# Fitting a helical minibinder to cell wall mannoprotein 1

The starting design was a 63-residue minibinder, two helices joined by a linker rich in serine and aspartate. It could not be placed reliably on its target, cell wall mannoprotein 1 from the Aspergillaceae.

Target sequence: MIAKQLLAVLLSIGVSASPLALRDASTVLADLSSISDHLSTLSTTVANFDGTLTGAVSVQQDEMTLSDALNKTVIDLTASPVFGAAESTSVTKAVTGLETSIVTVLDKIIGKKSSFASAGVTSVVLSDLQALQGLTDDLSTQLQRKVTAGDASTIASEAAQLDAVYAVAISAFS

Starting design: SDYKRTRLKRIAVFLSFIAILIKKLQSSSSDGDDDDDDDDDDEIAALVKVAKKLKKRMRELAA

Backbone model:
């Protein structure tokens, strides 16, 4: 008797509760998509950078927008419950895509070193790279706490690869 | 909040750099450079607009 009534209530609550649980995972996935969009914008801005003052300011604006998106994602992950296996797979796939995009942006920044030097902003770019590395490491740390153990190992390996690329970029602008 | 403090410091540095860049553009015009100054005026206006946005963000972060 009671078990049958609990099942009916759970089915009703399940409909209401599903939007809340998906919204938490959906929030992080939307955050990762926003980071991806801002990485694409920064990549395009760096690729088009011509060494002018206006160009350097545009790069800096895109970096600050990217930094804010990274920080928001760290905050949202800290507040999120541990992900289920399907959510962990989706999040980890998105993170792997971000790794590729971050490498692309860092390679473009390195390739534009002479243009950044002409604009007189190498110390600003160094500060940007250091801030982005710190936020990327914070993001990786929080992701590893929320995903499955296998996915955490993948994310940790990707973070180590990114830190190596950040070190090359930071050295180039030091 | 560690992010907020670090962000405020980075914005302050960037505003200082923008001020230096504006001074360089004004000094170049002042030294009798006969380049068409419409381009320099447009760059200065763009830098001022960015500085306004950054000051607004500083206020929001400090709240």
């Amino acid at each position: 008797m009671i078990a049958k009534q609990l099942l009916a209530v759970l089915l009703s609550i399940g409909v209401s509760a599903s939007p809340l649980a998906l919204r938490d995972a959906s929030t992080v996935l939307a955050d990762l998509s926003s980071i991806s969009d801002h990485l694409s914008t920064l990549s395009t801005t760096v690729a088009n950078f011509d060494g002018t003052l206006t160009g350097a300011v545009s790069v800096q604006q895109d970096e600050m927008t990217l930094s804010d998106a990274l920080n928001k994602t760290v905050i949202d992950l800290t507040a999120s419950p541990v992900f289920g296996a399907a959510e962990s797979t989706s999040v980890t796939k998105a993170v792997t895509g971000l790794e590729t995009s971050i490498v692309t942006v860092l390679d473009k920044i390195i390739g534009k070193k002479s243009s950044f030097a002409s604009a007189g902003v190498t110390s600003v770019v160094l500060s940007d790279l250091q801030a982005l590395q710190g936020l990327t490491d914070d993001l990786s740390t929080q992701l590893q706490r929320k995903v499955t153990a296998g996915d955490a190992s993948t994310i940790a390996s990707e973070a180590a690869q990114l830190d190596a690329v950040y070190a090359v970029a930071i050295s180039a602008f030091s | 909040s560690d992010y907020k403090r670090t962000r405020l410091k980075r914005i302050a540095v960037f505003l200082s750099f923008i001020a230096i860049l504006i001074k360089k553009l004004q000094s170049s015009s002042s030294d009798g450079d006969d380049d068409d100054d419409d381009d320099d005026d447009d760059e200065i206006a763009a830098l001022v607009k960015v500085a306004k946005k950054l000051k607004k963000r500083m206020r929001e972060l400090a709240a």

Every structure here was computed, and every outcome came from comparing predicted interfaces rather than from measurement.

## The first helix around positions 7 and 10

The Y3S/R7N/R10Q/L54P variant's predicted engagement with the target faded relative to the start. Three large side chains on the first helix became smaller polar ones, and a proline entered the second. Proline tends to disrupt helices, but neither design had a dependable pose from which to identify a cause.

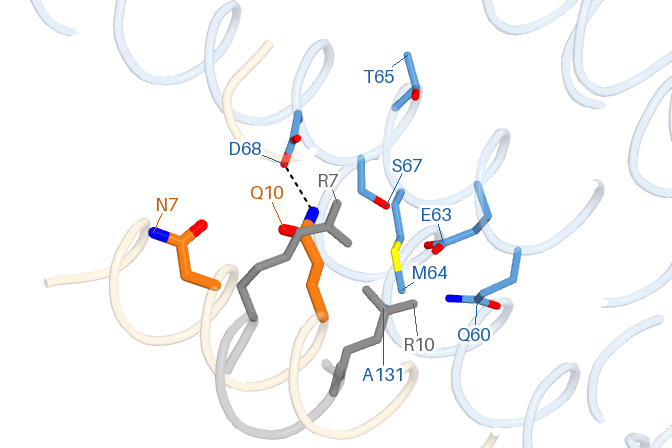
R10Q and R7N, with old side chains in gray, new ones in orange and target residues, including Glu63, Met64 and Asp68, in blue. Dashes in these pictures mark polar contacts in a single prediction; the discussion ignores those that don't recur across predictions.

In the modelled complex, R7L/R10L/F14T/R57N was an affinity-reducing change. It removed three positive charges and an aromatic ring from the binder, whose placement stayed too uncertain to explain the loss.

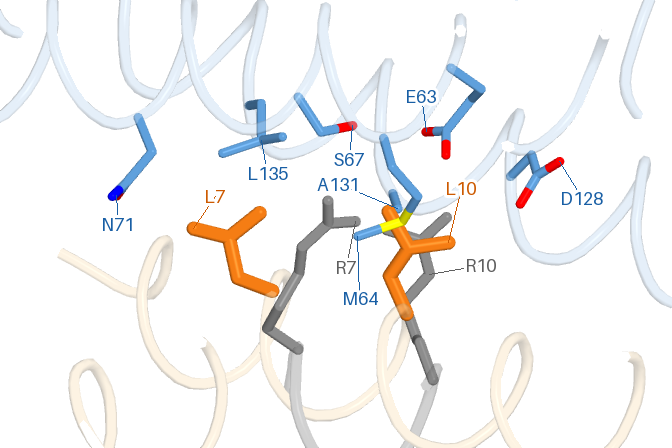
R10L and R7L with target Glu63, Met64, Ser67 and Asp128.

The R10L substitution alone also compromised predicted affinity. Trading this arginine for a hydrophobic side chain was therefore unfavorable in the starting design, though there were no trustworthy contacts to show why.

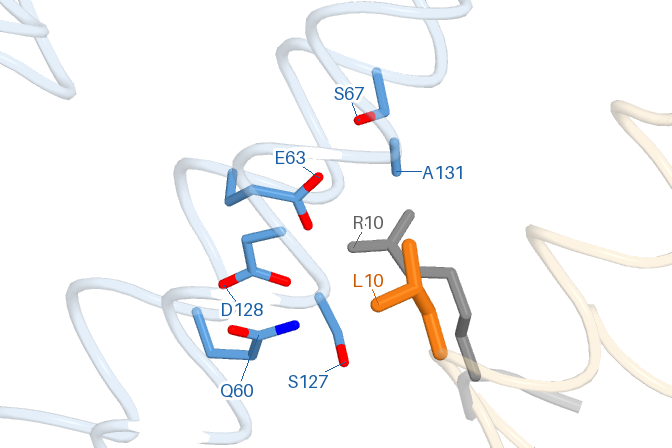
R10L with target Glu63, Ser127 and Asp128.

Given F14I/L25D, computed binding dropped. The first helix lost a ring and gained an aspartate, a poor helix former. Either could have mattered, and the binder again found no definite site.

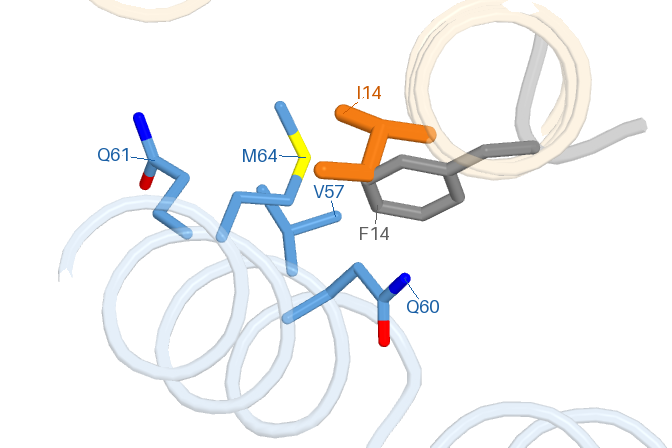
F14I with target Val57, Gln60 and Met64.

After R10Q/F17Y, the binder was expected to hold on about as tightly as the start. Removing a charge and adding a ring hydroxyl left its position unresolved, and the starting design remained the current lead.

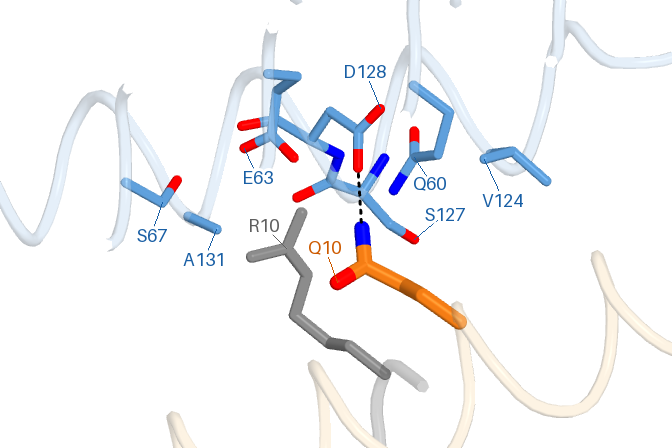
R10Q with target Glu63, Ser127 and Asp128.

In this binder, R7Q boosted predicted binding, and the variant became the current lead. A pose now emerged, with the first helix lying along the target from Leu53 to Asn71. The binder's Gln7 only grazed target Met64, Ser67 and Asp68, so the benefit may have come from removing a long, charged side chain more than from any new interaction.

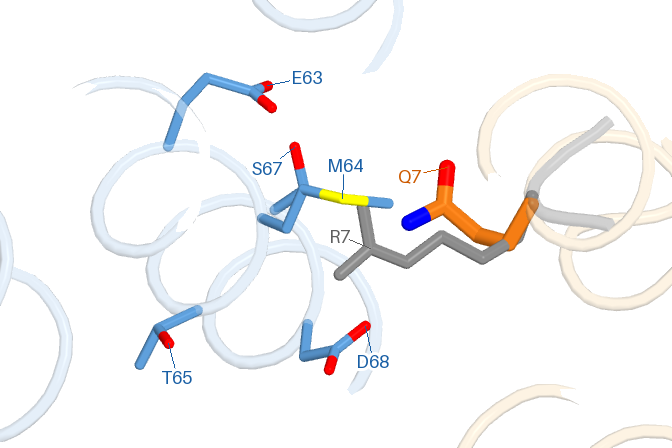
R7Q with target Met64, Ser67 and Asp68.

## The two ends of the binding face

With Y3N/L25Y/A46Y/V50Y, predicted engagement faded sharply. In the current lead, Tyr3 had rested against target Ser67, Asn71 and Leu135 and hydrogen-bonded to Asp68. The binder's Leu25 had met target Leu53, its Val50 had met target Val57 and Gln61, and its Ala46 had no regular partner. With one ring removed and three added, the pose was no longer reliable, and no single substitution could be blamed.

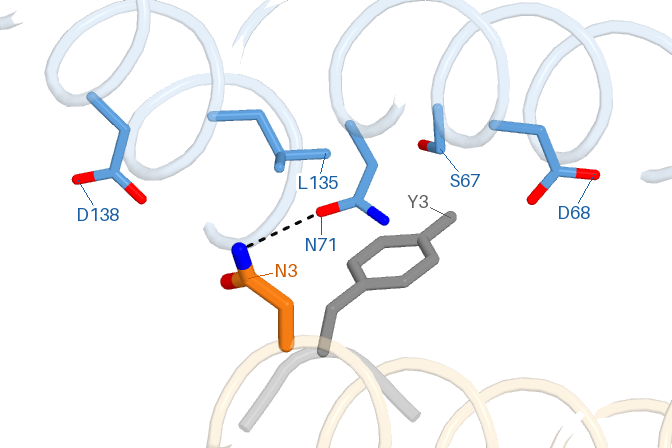
Y3N with target Ser67, Asp68, Asn71 and Leu135.

For the modelled complex, Y3F/F14L was a strongly affinity-enhancing change, and both substitutions were carried forward. The binder's Phe3 gave up tyrosine's hydrogen bonds but kept a ring against target Ser67, Asp68, Asn71 and Leu135. Its Leu14 lay on target Val57 and Gln60, where Phe14 had met Gln60 and Met64.

Elsewhere, binder Gln7 gained a hydrogen bond to target Asp68, while binder Val13 and Phe17 reached target Val124 and Val57, respectively. Together, the two substitutions may have let the whole helix settle more snugly.

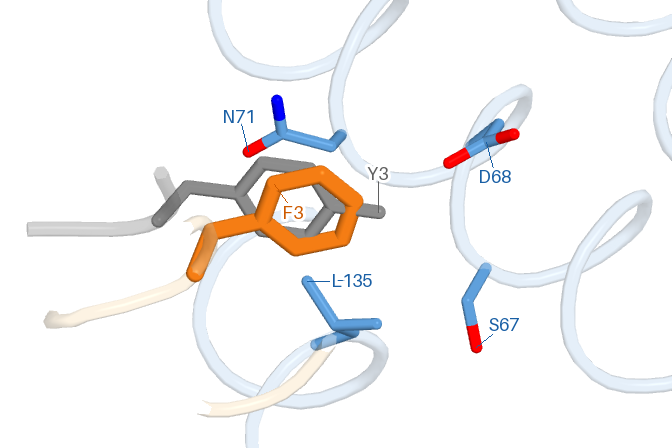
Y3F with target Ser67, Asp68, Asn71 and Leu135.

The L21R substitution raised predicted affinity and joined the current lead. Binder Leu21 had touched target Leu53 and Thr54, whereas arginine, whose long stem can pack against hydrocarbon, kept only Leu53. The gain may lie in the surrounding rearrangement: binder Phe17, Ala46 and Leu47 picked up target Val124, Thr54 and Leu53, respectively. In exchange, binder Arg10 lost a hydrogen bond to target Ser67, and the binder's Val13 and Leu14 lost some packing.

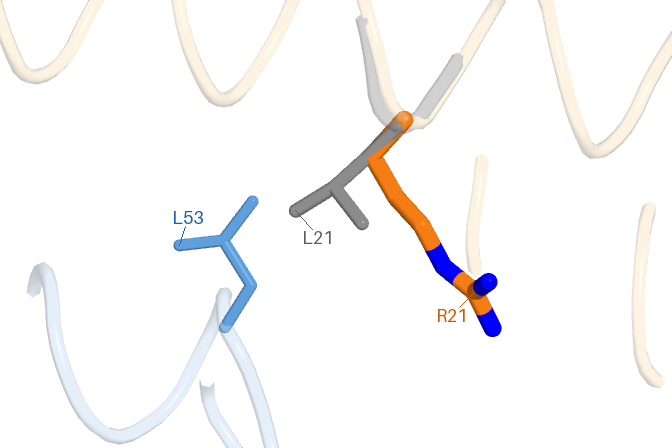
L21R with target Leu53, the old binder laid onto the new pose.

## The middle of the first helix

Given F17H/K53N, predicted binding stayed level, and the pair was not kept. Binder Phe17 had spanned target Leu53, Val121 and Val124, while histidine reached only Leu53. Binder position 53 just brushed target Gln61 as either lysine or asparagine. The contacts did not explain why the lost packing cost so little.

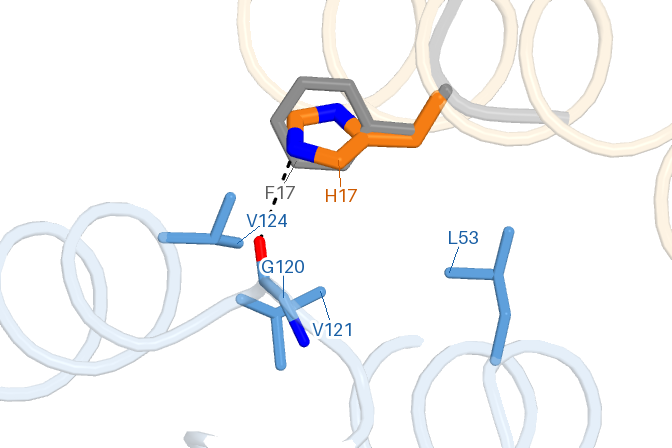
F17H with target Leu53, Val121 and Val124.

After Q7N/R10K/L14N/I18W, the binder was expected to hold on far more loosely than the current lead, and it lost its well-defined pose. All four binder positions had been engaged: Gln7 hydrogen-bonded to the target's Asp68 and Met64 backbone, Arg10 formed salt bridges with target Glu63 and Asp128, and Leu14 and Ile18 leaned on target Gln60 and Val57, respectively. Shortened polar side chains, a lost leucine and a bulky tryptophan were all plausible causes.

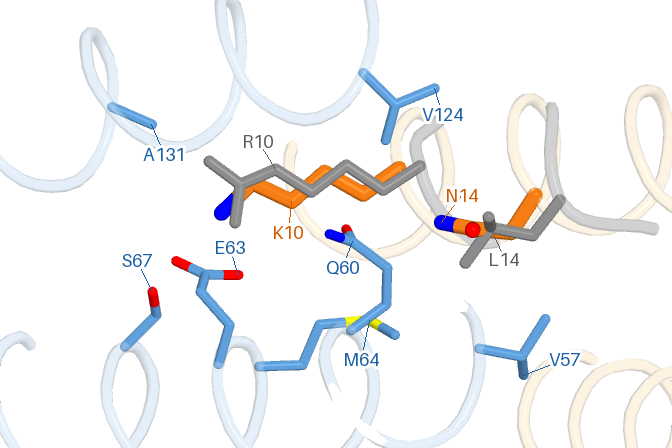
R10K and L14N, laid onto the earlier design's pose, with target Val57, Gln60 and Glu63.

I18V did not appreciably alter computed binding and was set aside. Binder Ile18 had packed against target Val57, whereas valine, one carbon smaller, only skimmed target Leu53 and Val57. That extra carbon apparently contributed little.

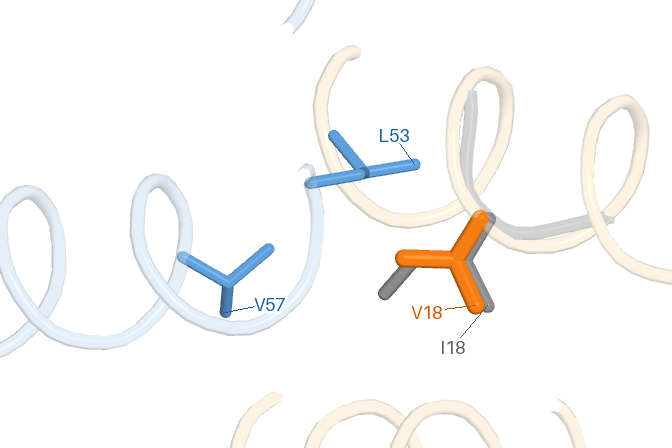
I18V with target Leu53 and Val57.

The I11N/F17E variant's predicted engagement fell steeply. Binder Asn11 still met target Met64, as isoleucine had, but Glu17 made only glancing contact with target Leu53 and Gly120, abandoning Val121 and Val124. Binder Arg57 also lost a hydrogen bond to the target's Gln61 backbone. Polar and charged groups are costly to bury against hydrophobic surfaces, which could explain trouble at either site. Lost ring packing alone seemed insufficient, given the earlier histidine variant.

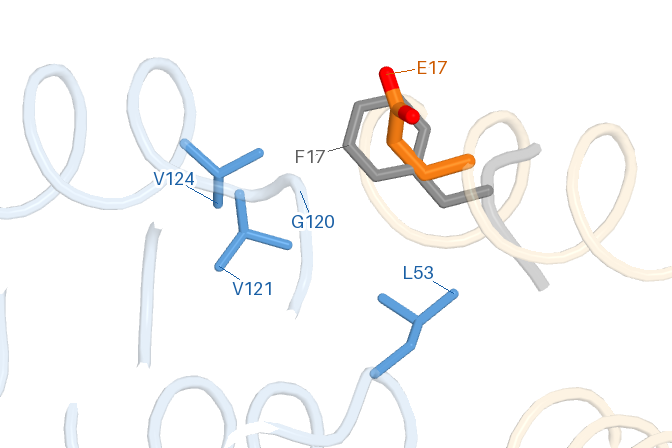
F17E with target Leu53, Gly120, Val121 and Val124.

## The second helix

In the predicted complex, L54Y was a strongly affinity-reducing change. Binder Leu54 had sat against target Val57 and Gln61, while tyrosine lay on Gln61 and Met64. Binder Ala46 and Leu47 came away from target Thr54, and Leu47 from target Leu53 too. Although new hydrogen bonds formed elsewhere, the larger ring may have levered the second helix out of place.

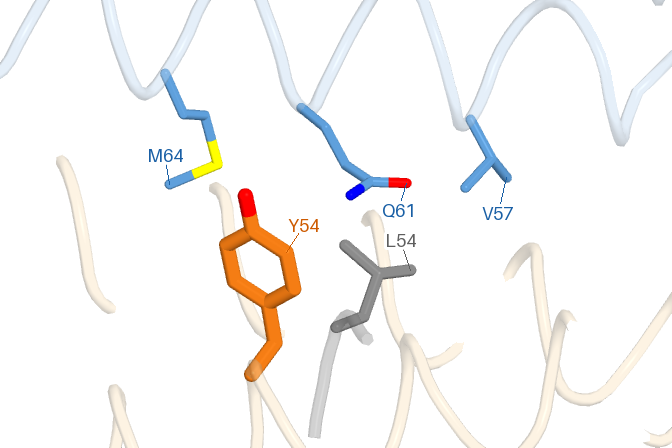
L54Y with target Val57, Gln61 and Met64.

The A46I substitution severely compromised predicted affinity. Both side chains touched target Thr54, but with isoleucine, binder Leu47 left target Leu53, binder Leu54 left target Val57, and binder Arg57 lost a hydrogen bond to target Gln61. This spot probably had room for only a small residue.

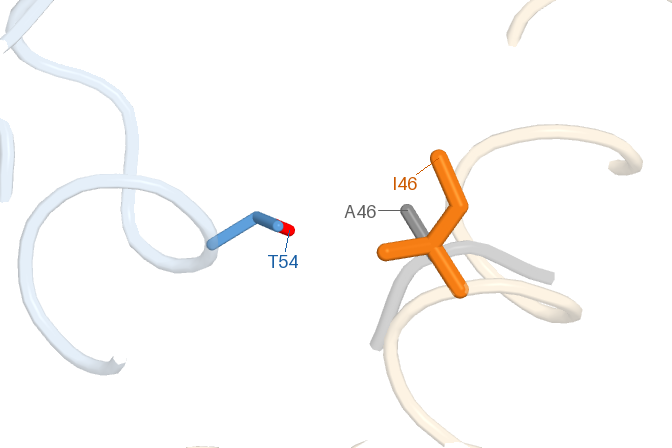
A46I with target Thr54.

## Position 10 and the surrounding face

Given R10I, computed binding stayed level, so the current lead was unchanged. The binder traded salt bridges with target Glu63 and Asp128 for packing against Ser127 and Asp128. Its Leu14 and Ile18 gained target Val57 and Leu53, respectively, while its Gln7 lost the hydrogen bond to target Asp68. The new packing seemingly offset the losses.

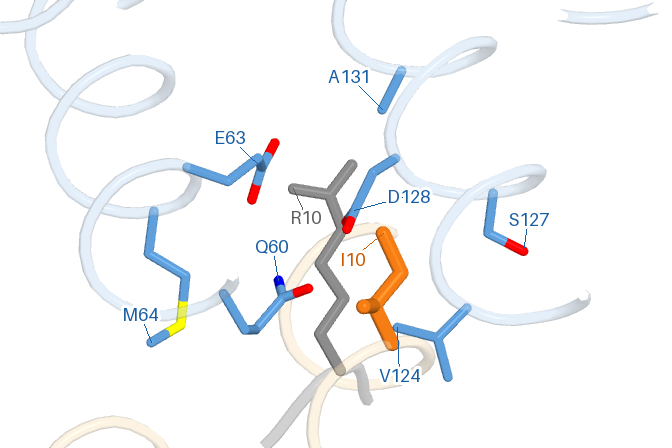
R10I with target Glu63, Ser127 and Asp128.

After R10I/L15I, the binder was again expected to hold on about as tightly as the current lead, which stayed in place. Its Ile10 made the same contacts as in the previous variant. Binder position 15 had no consistent target partner with either side chain, which fitted its apparent lack of effect.

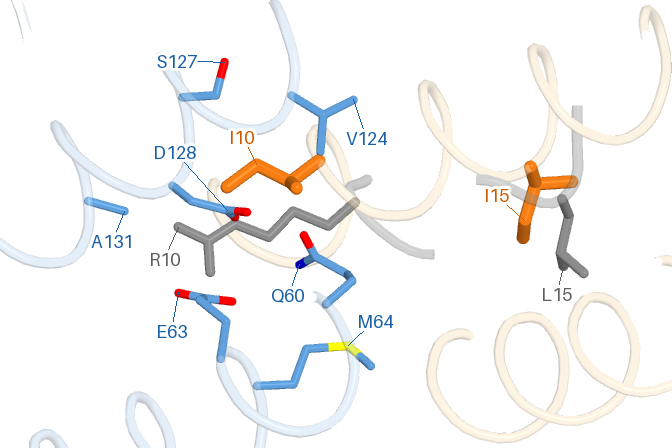
R10I and L15I with target Glu63, Ser127 and Asp128.

In this binder, R10A greatly reduced predicted binding. Alanine gave up the salt bridges and touched only target Val124. Binder Phe3 and Gln7 lost contacts with target Asp68, and binder Phe17 lost target Val124, although the binder's Ser1 found target Gly134 and Asp138. Unlike isoleucine, alanine was probably too small to replace what arginine supplied.

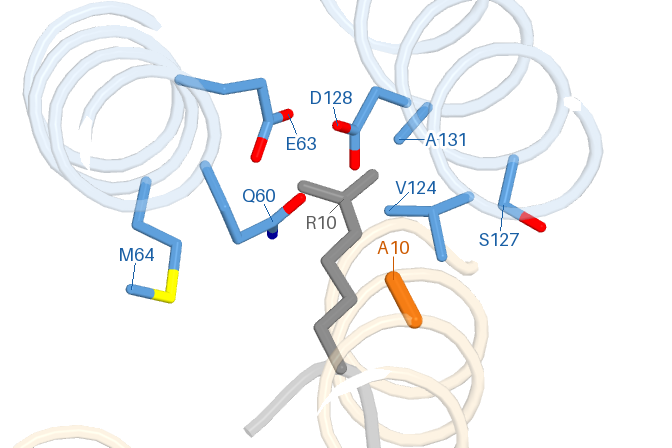
R10A with target Glu63, Val124 and Asp128.

The D2K/R10I/I18V/V50Q variant's predicted engagement intensified, and all four substitutions were kept. Binder Gln50 retained valine's contact with target Val57 and added both packing against target Thr54 and a hydrogen bond to its backbone. Binder Ile10 lay on target Ser127 and Asp128, position 18 shifted from target Val57 to Leu53, and the binder's Val13 and Leu14 regained target Val124 and Val57.

Since R10I and I18V had each been neutral alone, Gln50 was a tempting explanation. It was never isolated, however, and the charge reversal at binder position 2 could have contributed even without a lasting contact.

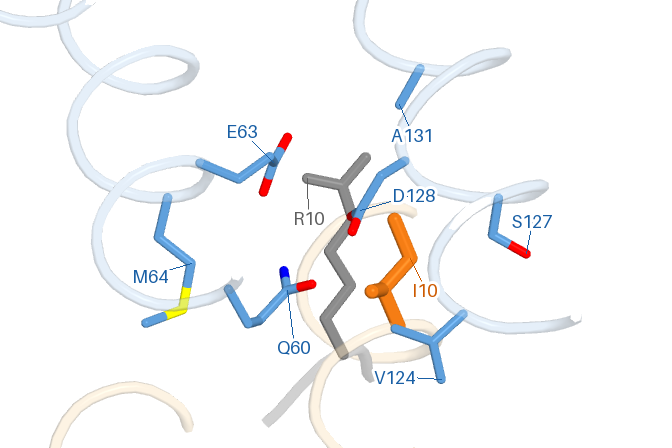
R10I with target Val124, Ser127 and Asp128.

## The interface as a whole

That variant was the best overall, with a confidently modelled interface and far stronger predicted binding than the start. It carried D2K/Y3F/R7Q/R10I/F14L/I18V/L21R/V50Q.

Final design: SKFKRTQLKIIAVLLSFVAIRIKKLQSSSSDGDDDDDDDDDDEIAALVKQAKKLKKRMRELAA

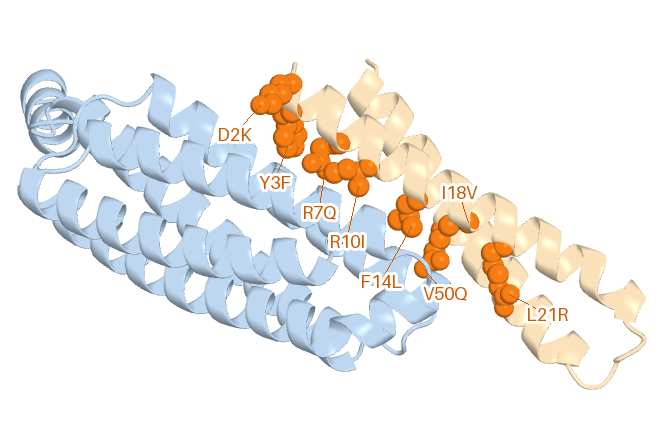
The whole final complex, with the target in pale blue, the binder in pale orange and side chains that differ from the start as orange spheres.

The predictions favored a largely hydrophobic stripe along the binder's first helix. Phe3 covered target Ser67, Asn71 and Leu135, Ile11 met target Met64, and Leu14 lay on target Val57 and Gln60. Val13 and Phe17 covered the patch around target Val124, while Val18 and Arg21 met target Leu53. At binder position 7, glutamine was preferred to arginine. Position 10 accepted salt-bridging arginine or well-packed isoleucine, though hydrophobicity alone was no guarantee, since leucine had hurt the starting design.

On the binder's second helix, the predictions favored a small residue at 46, leucines at 47 and 54, and a residue at 50 that packed against target Val57, with glutamine also bonding to the target's backbone. Binder Arg57 completed the face, lying on target Met64 and forming a salt bridge with target Asp68.

By these predictions, the changes to avoid were extra bulk at binder positions 46 and 54, alanine at 10 and, less certainly because they came together, asparagine at 11 and a negative charge at 17.